The starting design was a 73-residue minibinder whose two helices and connecting loop lay against a transcriptional repressor from Bacteroidales. All structures and effects on binding described here were computed, not measured, and reflect how a predictive model judged each interface.

Target sequence: MSAATIEQQLQAHGINPTAARILVLQKLSELTYPVSMTELETELETMDKSTIFRTLNVLLEHHAIHSFEDGSGSTKYEICRCESTVCRVENRHIHFYCEGCRRTFCIDDVKIPVVALPEGYRIDTINYTVKGLCPECSKRQA

Starting design: MSRRERRRFEVDRYQVRRDARYIPAAAEVVRETGSPAVEADLRDLRRDFASMLRRFRRRFGRKDPAFAREFAR

Structure prediction before any mutation:
């Protein structure tokens, strides 16, 4: 996405634009897969780790991005792909961690099952993570 | 220079280098958006950098004159 489009997205999420916030969100929009903090540091070589981390916290707080644990041992970050300013549970996708190639795949063509919880519970978010072997690694019998 | 002063010198020099790399990237964002909000953000960044650089030169300019001059532009 262009910097101007990213600025509009920040404003839609109630975030005052800054150069740091545009650079981080723009980079996440350019990467078509979830990334760790270490990968972001590499991609954003002009920004130090603390500035990136503080920026991610603002983006998370306003739901412009999501974070999750995929079983790799690292927290992953991805841009929110919902068209609305509120990301609904039914619009999340499954994250598949391949233990063979250590990549995380987003599976969009299968809906996350939503289960009924006991009375009084309210769901804020669901993170559906699956571990196994991707099709490529499964063919190798890895 | 004491051990404590040397540590502060190295930390301050690192911070100057970091901001010197970041400000051109921020200026690119301003150019791409034309946004008054992002221009104001860049103006604040430049002001803070100038202040930090003045403090660094005042405190450590004799210790590393070449580095202190590097960002005079």
């Amino acid at each position: 996405m262009s910097a101007a489009t990213i600025e509009q997205q920040l404003q839609a999420h109630g975030i005052n634009p800054t150069a740091a916030r545009i650079l981080v969100l723009q980079k996440l929009s350019e990467l078509t897969y979830p990334v760790s903090m270490t990968e972001l540091e590499t991609e954003l070589e002009t920004m130090d780790k603390s500035t990136i981390f503080r920026t991610l916290n603002v983006l998370l707080e306003h739901h412009a991005i999501h974070s999750f644990e995929d079983g790799s041992g690292s927290t992953k970050y991805e841009i929110c792909r919902c068209e609305s300013t509120v990301c609904r549970v039914e619009n999340r996708h499954i994250h598949f961690y391949c233990e063979g190639c250590r990549r995380t795949f987003c599976i969009d063509d299968v809906k996350i099952p939503v289960v009924a919880l006991p009375e009084g519970y309210r769901i804020d978010t669901i993170n559906y993570t699956v571990k196994g072997l991707c099709p490529e690694c499964s063919k190798r019998q890895a | 220079m004491s051990r404590r002063e040397r540590r502060r010198f190295e930390v301050d020099r690192y911070q100057v280098r970091r901001d010197a790399r970041y400000i051109p990237a921020a200026a690119e964002v301003v150019r791409e958006t034309g946004s008054p909000a992002v221009e104001a953000d860049l103006r604040d960044l430049r002001r803070d950098f100038a202040s930090m650089l003045r403090r660094f030169r005042r405190r450590f300019g004799r210790k590393d004159p070449a580095f202190a001059r590097e960002f005079a532009r």

On the binder's first helix, Arg18 formed a salt bridge with target Asp48, while Tyr22 rested against target Ala20, Leu23 and Met47 and hydrogen-bonded to the Ala20 backbone. Further along, Val29 met target Ile22 and Leu23, and Glu32 and Thr33 lay against target Ala3. Ser35, in the binder's loop, hydrogen-bonded to target Glu7. On the second helix, Val38 contacted target Pro17 and Ala19, and Asp41 sat against target Thr18 with a hydrogen bond to the Ala19 backbone.

## Variant 1: R18E+A26S

R18E+A26S, both in the first helix, gave a far poorer predicted binder than the starting design. The model could not place it reliably on the target. Glutamate put a negative charge where Arg18 had paired with target Asp48, and serine added polarity where Ala26 had grazed target Ala19. Charge repulsion was a plausible cause, although the mutations were not separated. Neither was kept.

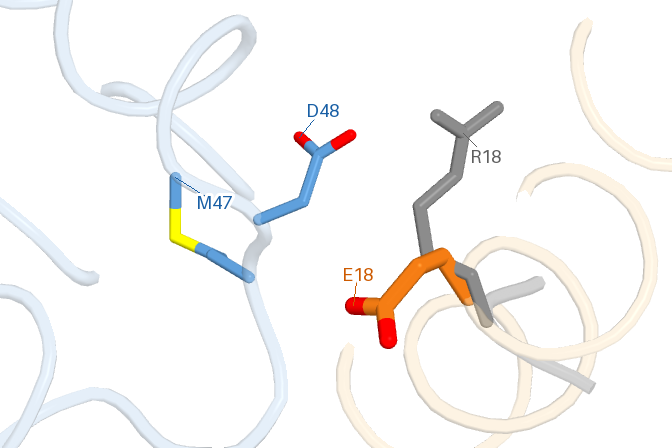
R18E near target Met47 and Asp48, with the old side chain in gray, the new one in orange and target residues in blue. The close-ups each come from a single predicted structure, whose polar contacts are dashed; a bond that most other predictions lack is treated as absent in the text.

## Variant 2: Y22H

With Y22H in the first helix, the modelled interface improved, and this variant became the working design. Histidine kept the contact with target Met47 but gave up tyrosine's packing against Ala20 and Leu23 and its backbone hydrogen bond. Those losses do not explain the gain, though the smaller ring may have let the helix settle more comfortably. Binder Arg18 now lay against target Met47 and Asp48 and hydrogen-bonded to the Met47 backbone.

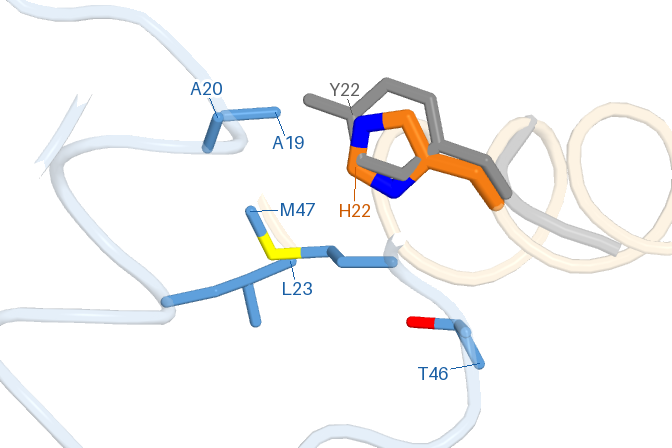
Y22H with target Ala19, Ala20, Leu23, Thr46 and Met47.

## Variant 3: R18K+T33M

Predicted binding was much weaker with R18K+T33M than in the working design, and no dependable pose emerged. Lysine retained the charge of Arg18 but lacked its broad, hydrogen-bonding guanidinium group beside target Met47 and Asp48. Further along the first helix, methionine may have been too long for the space Thr33 occupied against target Ala3. Either could have been responsible.

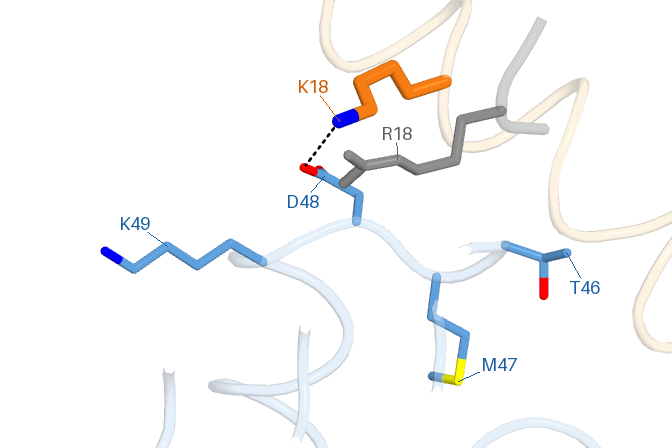
R18K beside target Thr46, Met47, Asp48 and Lys49.

## Variant 4: R21G

R21G left predicted binding essentially unchanged and was not carried forward. Removing this first-helix side chain eliminated a hydrogen bond to the backbone of target Glu45 and most of the contact with Thr46. Binder Arg18, however, gained a hydrogen bond to the backbone of target Leu44 and a contact with Glu45, which may have compensated.

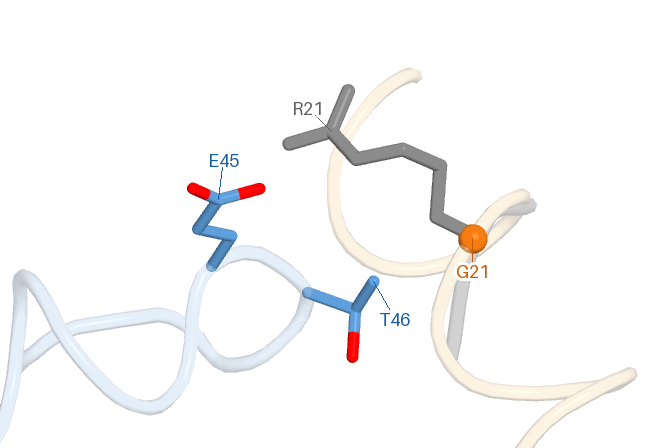
R21G with target Glu45 and Thr46.

## Variant 5: V38L

V38L, in the second helix, was computed to be strongly unfavorable. Valine had nestled against target Pro17 and Ala19, whereas the leucine variant had no well-defined placement. Both residues are hydrophobic, so the difficulty was probably shape: leucine reaches further and branches one carbon later.

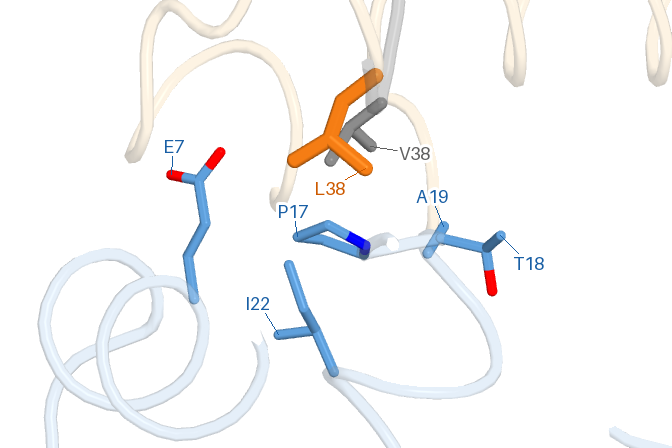
V38L among target Glu7, Pro17, Thr18, Ala19 and Ile22.

## Variant 6: R18Y+A37N

By the model, R18Y+A37N was far less likely to bind than the working design, and its position on the target was uncertain. Tyrosine replaced the flexible, positive Arg18 beside target Asp48 with a neutral ring. In the second helix, asparagine added polar bulk where Ala37 had only brushed target Asn16 and Pro17. The separate effects were unresolved.

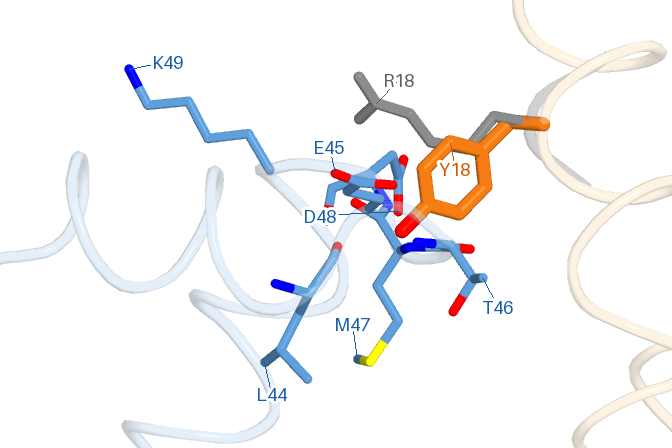
R18Y overlaid on the earlier design's pose, with target residues Leu44 through Lys49.

## Variant 7: S35Q

The loop mutation S35Q caused the modelled interface to deteriorate sharply, leaving no reliable arrangement of the chains. Serine had hydrogen-bonded to target Glu7. Glutamine can also donate hydrogen bonds, but its greater length probably did not suit a partner already within reach of a short hydroxyl side chain.

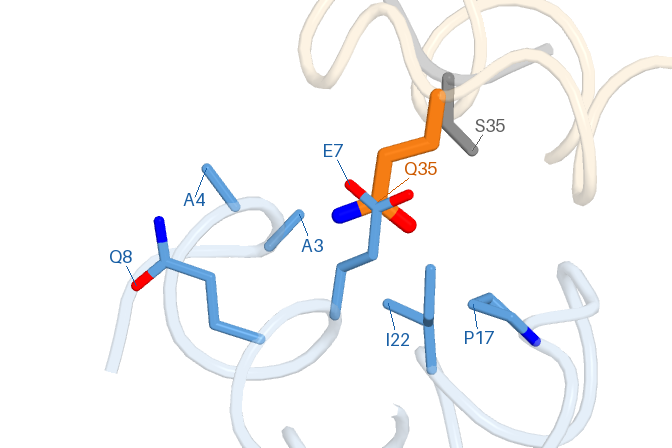
S35Q overlaid on the earlier design's pose, near target Ala3, Ala4, Glu7, Gln8, Pro17 and Ile22.

## Variant 8: V38F

V38F produced a much poorer predicted binder, for which the model found no convincing pose. An aromatic ring needs considerably more room than the valine that had fitted against target Pro17 and Ala19. Together with V38L, this suggested a tight limit on size at this part of the second helix.

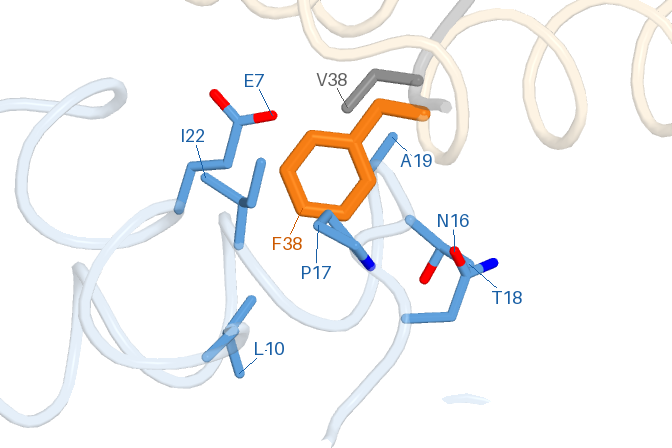
V38F overlaid on the earlier design's pose, with target residues including Pro17, Thr18, Ala19 and Ile22.

## Variant 9: V29Y

V29Y weakened predicted binding greatly. Val29, on the first helix, had made a compact nonpolar contact with target Ile22 and Leu23. Tyrosine's large ring may have crowded this patch and held the helices apart, although the variant's placement was too uncertain to assign new contacts.

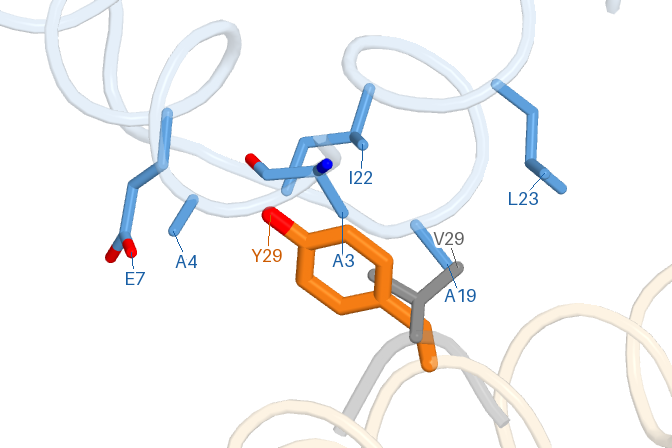
V29Y overlaid on the earlier design's pose, with target Ala3, Ala4, Glu7, Ala19, Ile22 and Leu23.

## Variant 10: T33H

T33H made the design far less likely to bind, by the model, and no clear binding mode remained. Threonine, near the end of the first helix, had rested against target Ala3. Packing against alanine brings a side chain close to the target's backbone, which may have left too little room for an imidazole ring.

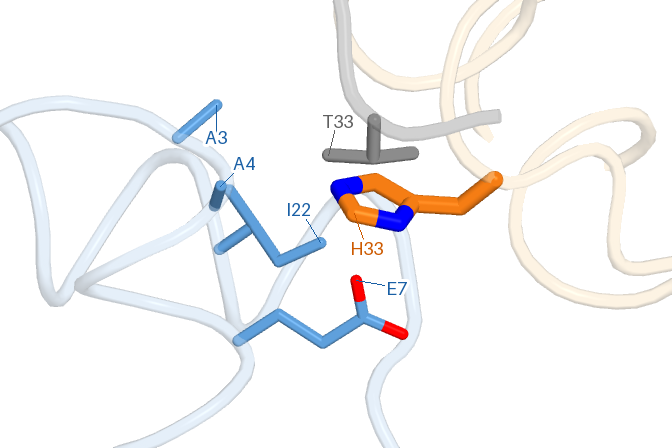
T33H beside target Ala3, Ala4, Glu7 and Ile22.

## Variant 11: V38L+F49L

The second-helix pair V38L+F49L was computed to be highly unfavorable and yielded no trustworthy pose. Val38 had contacted target Pro17 and Ala19, while Phe49 had made no consistent contact with the target. V38L alone had already caused a large loss. F49L did not rescue it, and its own effect remained unknown.

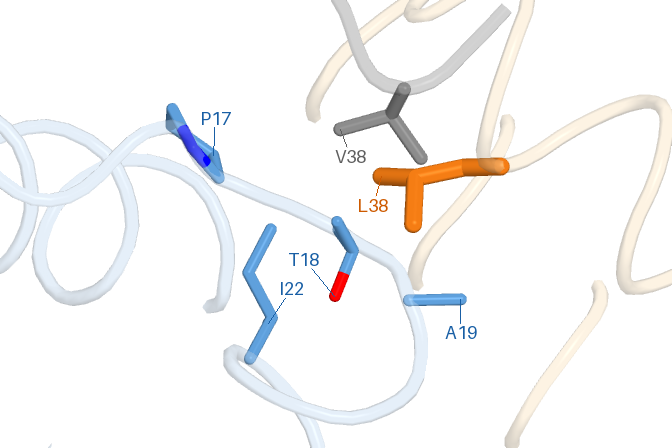
V38L with target Pro17, Thr18, Ala19 and Ile22.

## Variant 12: A25V+V29F

With A25V+V29F, the modelled interface deteriorated severely, and the binder could not be positioned with confidence. Both mutations enlarged first-helix side chains: Ala25 had lightly touched target Leu23 and Thr46, and Val29 had lain against Ile22 and Leu23. The resemblance to V29Y suggested that aromatic bulk at position 29 fitted poorly, but a contribution from A25V could not be excluded.

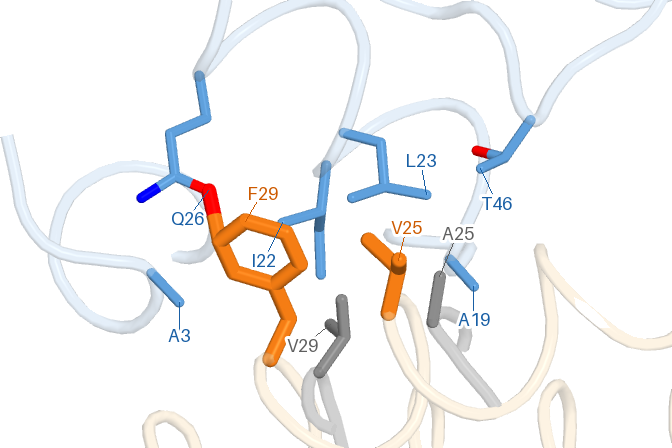
A25V+V29F with target Ala3, Ala19, Ile22, Leu23, Gln26 and Thr46.

## Variant 13: D41Y

Predicted binding became far weaker with D41Y in the second helix, and the complex was poorly defined. Aspartate had contacted target Thr18 and hydrogen-bonded to the Ala19 backbone. A short carboxylate is well suited to an exposed backbone amide at the start of a helix, and tyrosine probably could not reproduce that geometry.

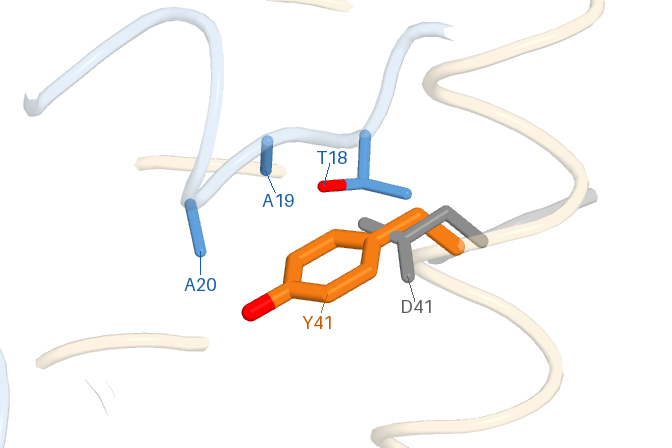
D41Y overlaid on the earlier design's pose, beside target Thr18, Ala19 and Ala20.

## Variant 14: S35V+V38I

S35V+V38I was a much poorer predicted binder, with no dependable placement. Valine at loop position 35 removed the hydroxyl that had bonded to target Glu7. Isoleucine kept the branching of Val38 but added a carbon near target Pro17 and Ala19. The lost bond, the added bulk or both may have mattered.

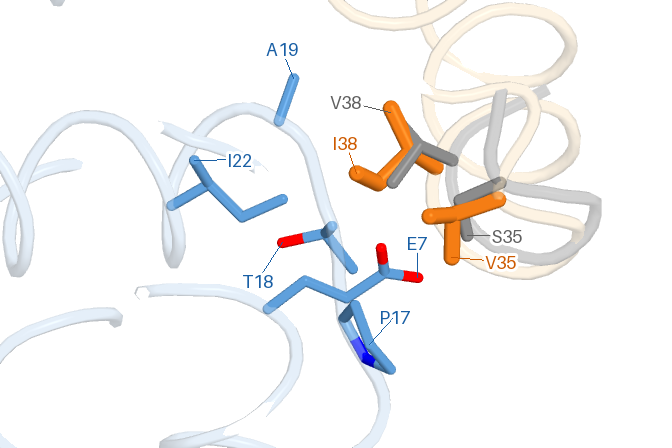
S35V+V38I overlaid on the earlier design's pose, with target Glu7, Pro17, Thr18, Ala19 and Ile22.

## Variant 15: A25Q+K63Y

A25Q+K63Y strengthened predicted binding, and both mutations joined Y22H in the working design. Where Ala25 had scarcely reached target Leu23 and Thr46, glutamine extended from the first helix to pack against Thr46 and hydrogen-bond with it. Binder His22 also gained a hydrogen bond to target Thr46, binder Arg21 exchanged its backbone hydrogen bond with target Glu45 for a salt bridge, and binder Thr33 picked up a contact with target Glu7.

Position 63, on the second helix, had no persistent target contact as either lysine or tyrosine. The polar network around Gln25 was therefore the likelier explanation, but neither mutation was tested alone.

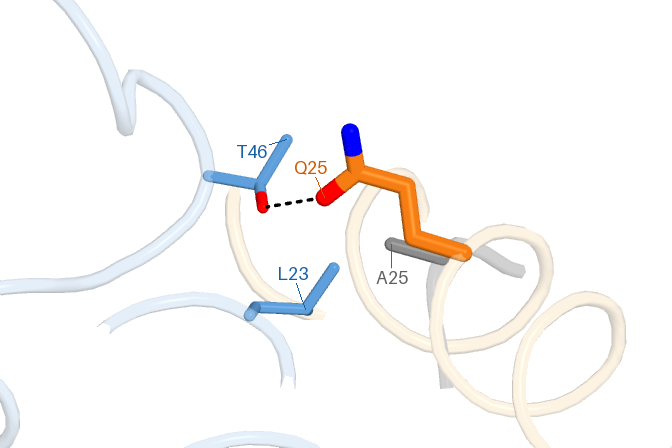
A25Q with target Leu23 and Thr46.

## Variant 16: R21G+V38L

Relative to the new working design, R21G+V38L was far less likely to bind, by the model, and lacked a reliable pose. Glycine removed the side chain that now paired with target Glu45 and lay against Thr46, while leucine again added bulk near target Pro17 and Ala19. V38L could have accounted for the loss by itself, so the value of the salt bridge remained unclear.

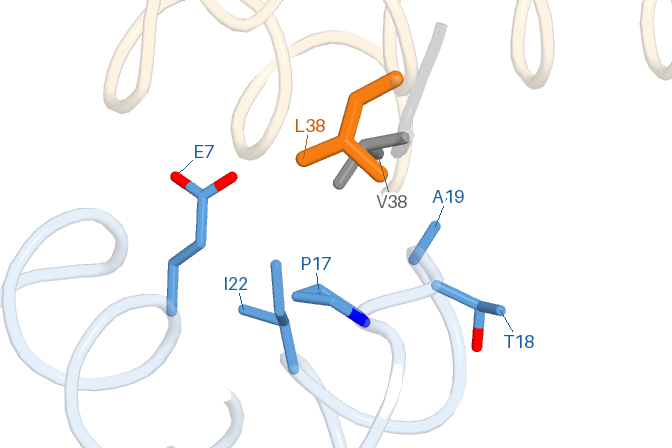
V38L near target Glu7, Pro17, Thr18, Ala19 and Ile22.

## Variant 17: R21K+E32D

R21K+E32D, both in the first helix, was computed to be very unfavorable, and the binder's placement became uncertain. Charges were preserved, but lysine altered the group available to target Glu45, and aspartate shortened the side chain that had reached target Ala3. The earlier tolerance of R21G might implicate E32D, but that result preceded the Arg21 salt bridge. The contacts did not readily explain so large a loss.

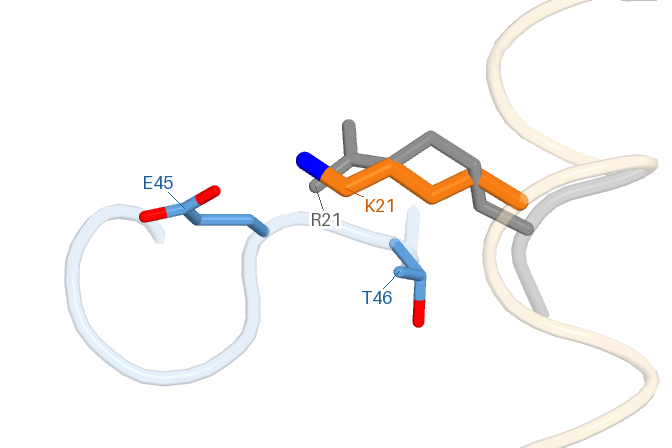
R21K overlaid on the earlier design's pose, beside target Glu45 and Thr46.

## Variant 18: R73Q

R73Q made no appreciable difference to predicted binding and was not retained. Neither arginine nor glutamine at the binder's C-terminus made lasting contact with the target, consistent with a position outside the interface.

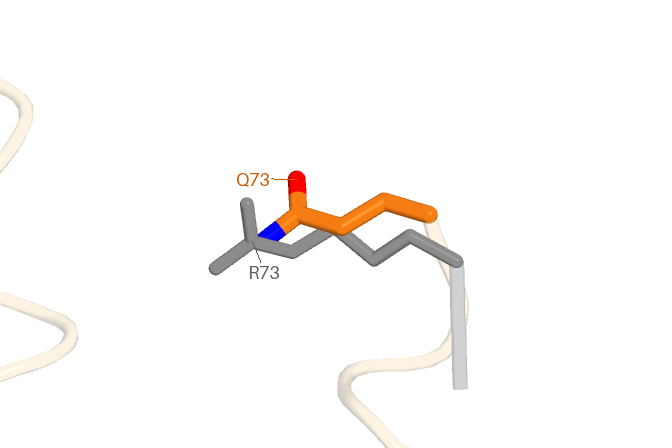
R73Q, with no target residue close enough to be drawn.

## The final design

The best design overall was variant 15, which carried Y22H+A25Q+K63Y. It was a far better predicted binder than the starting design, and its interface was modelled with confidence.

Final sequence: MSRRERRRFEVDRYQVRRDARHIPQAAEVVRETGSPAVEADLRDLRRDFASMLRRFRRRFGRYDPAFAREFAR

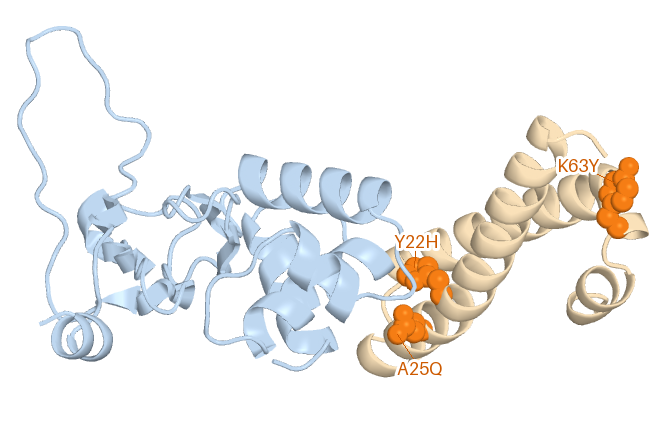
The whole final complex, with the target in pale blue, the binder in pale orange and side chains that differ from the start as orange spheres.

## What the predictions favored

Along the target loop from Glu45 to Asp48, the predictions favored polar and positive binder side chains with enough reach to engage it. Histidine was preferred to tyrosine at position 22, and in the final design both His22 and Gln25 hydrogen-bonded to target Thr46. Binder Arg18 lay across target Thr46, Met47 and Asp48, and every variant replacing it fared much worse, though each carried a second mutation. Binder Arg21 paired with target Glu45 but had been dispensable before that bridge formed.

Around target Ala3, Glu7 and Pro17 to Leu23, the predictions favored a close fit, mostly of compact side chains. On the binder, this meant valine at positions 29 and 38 for the nonpolar patches, Thr33 alongside Glu32 against target Ala3, Ser35 for the hydrogen bond to target Glu7, and Asp41 for the target's Ala19 backbone. The changes most clearly to avoid were rings at positions 29, 33, 38 and 41, glutamine at 35 and even leucine at 38. Conserving charge or hydrophobicity was not enough to preserve predicted binding, which appeared to depend on side-chain length and shape as well.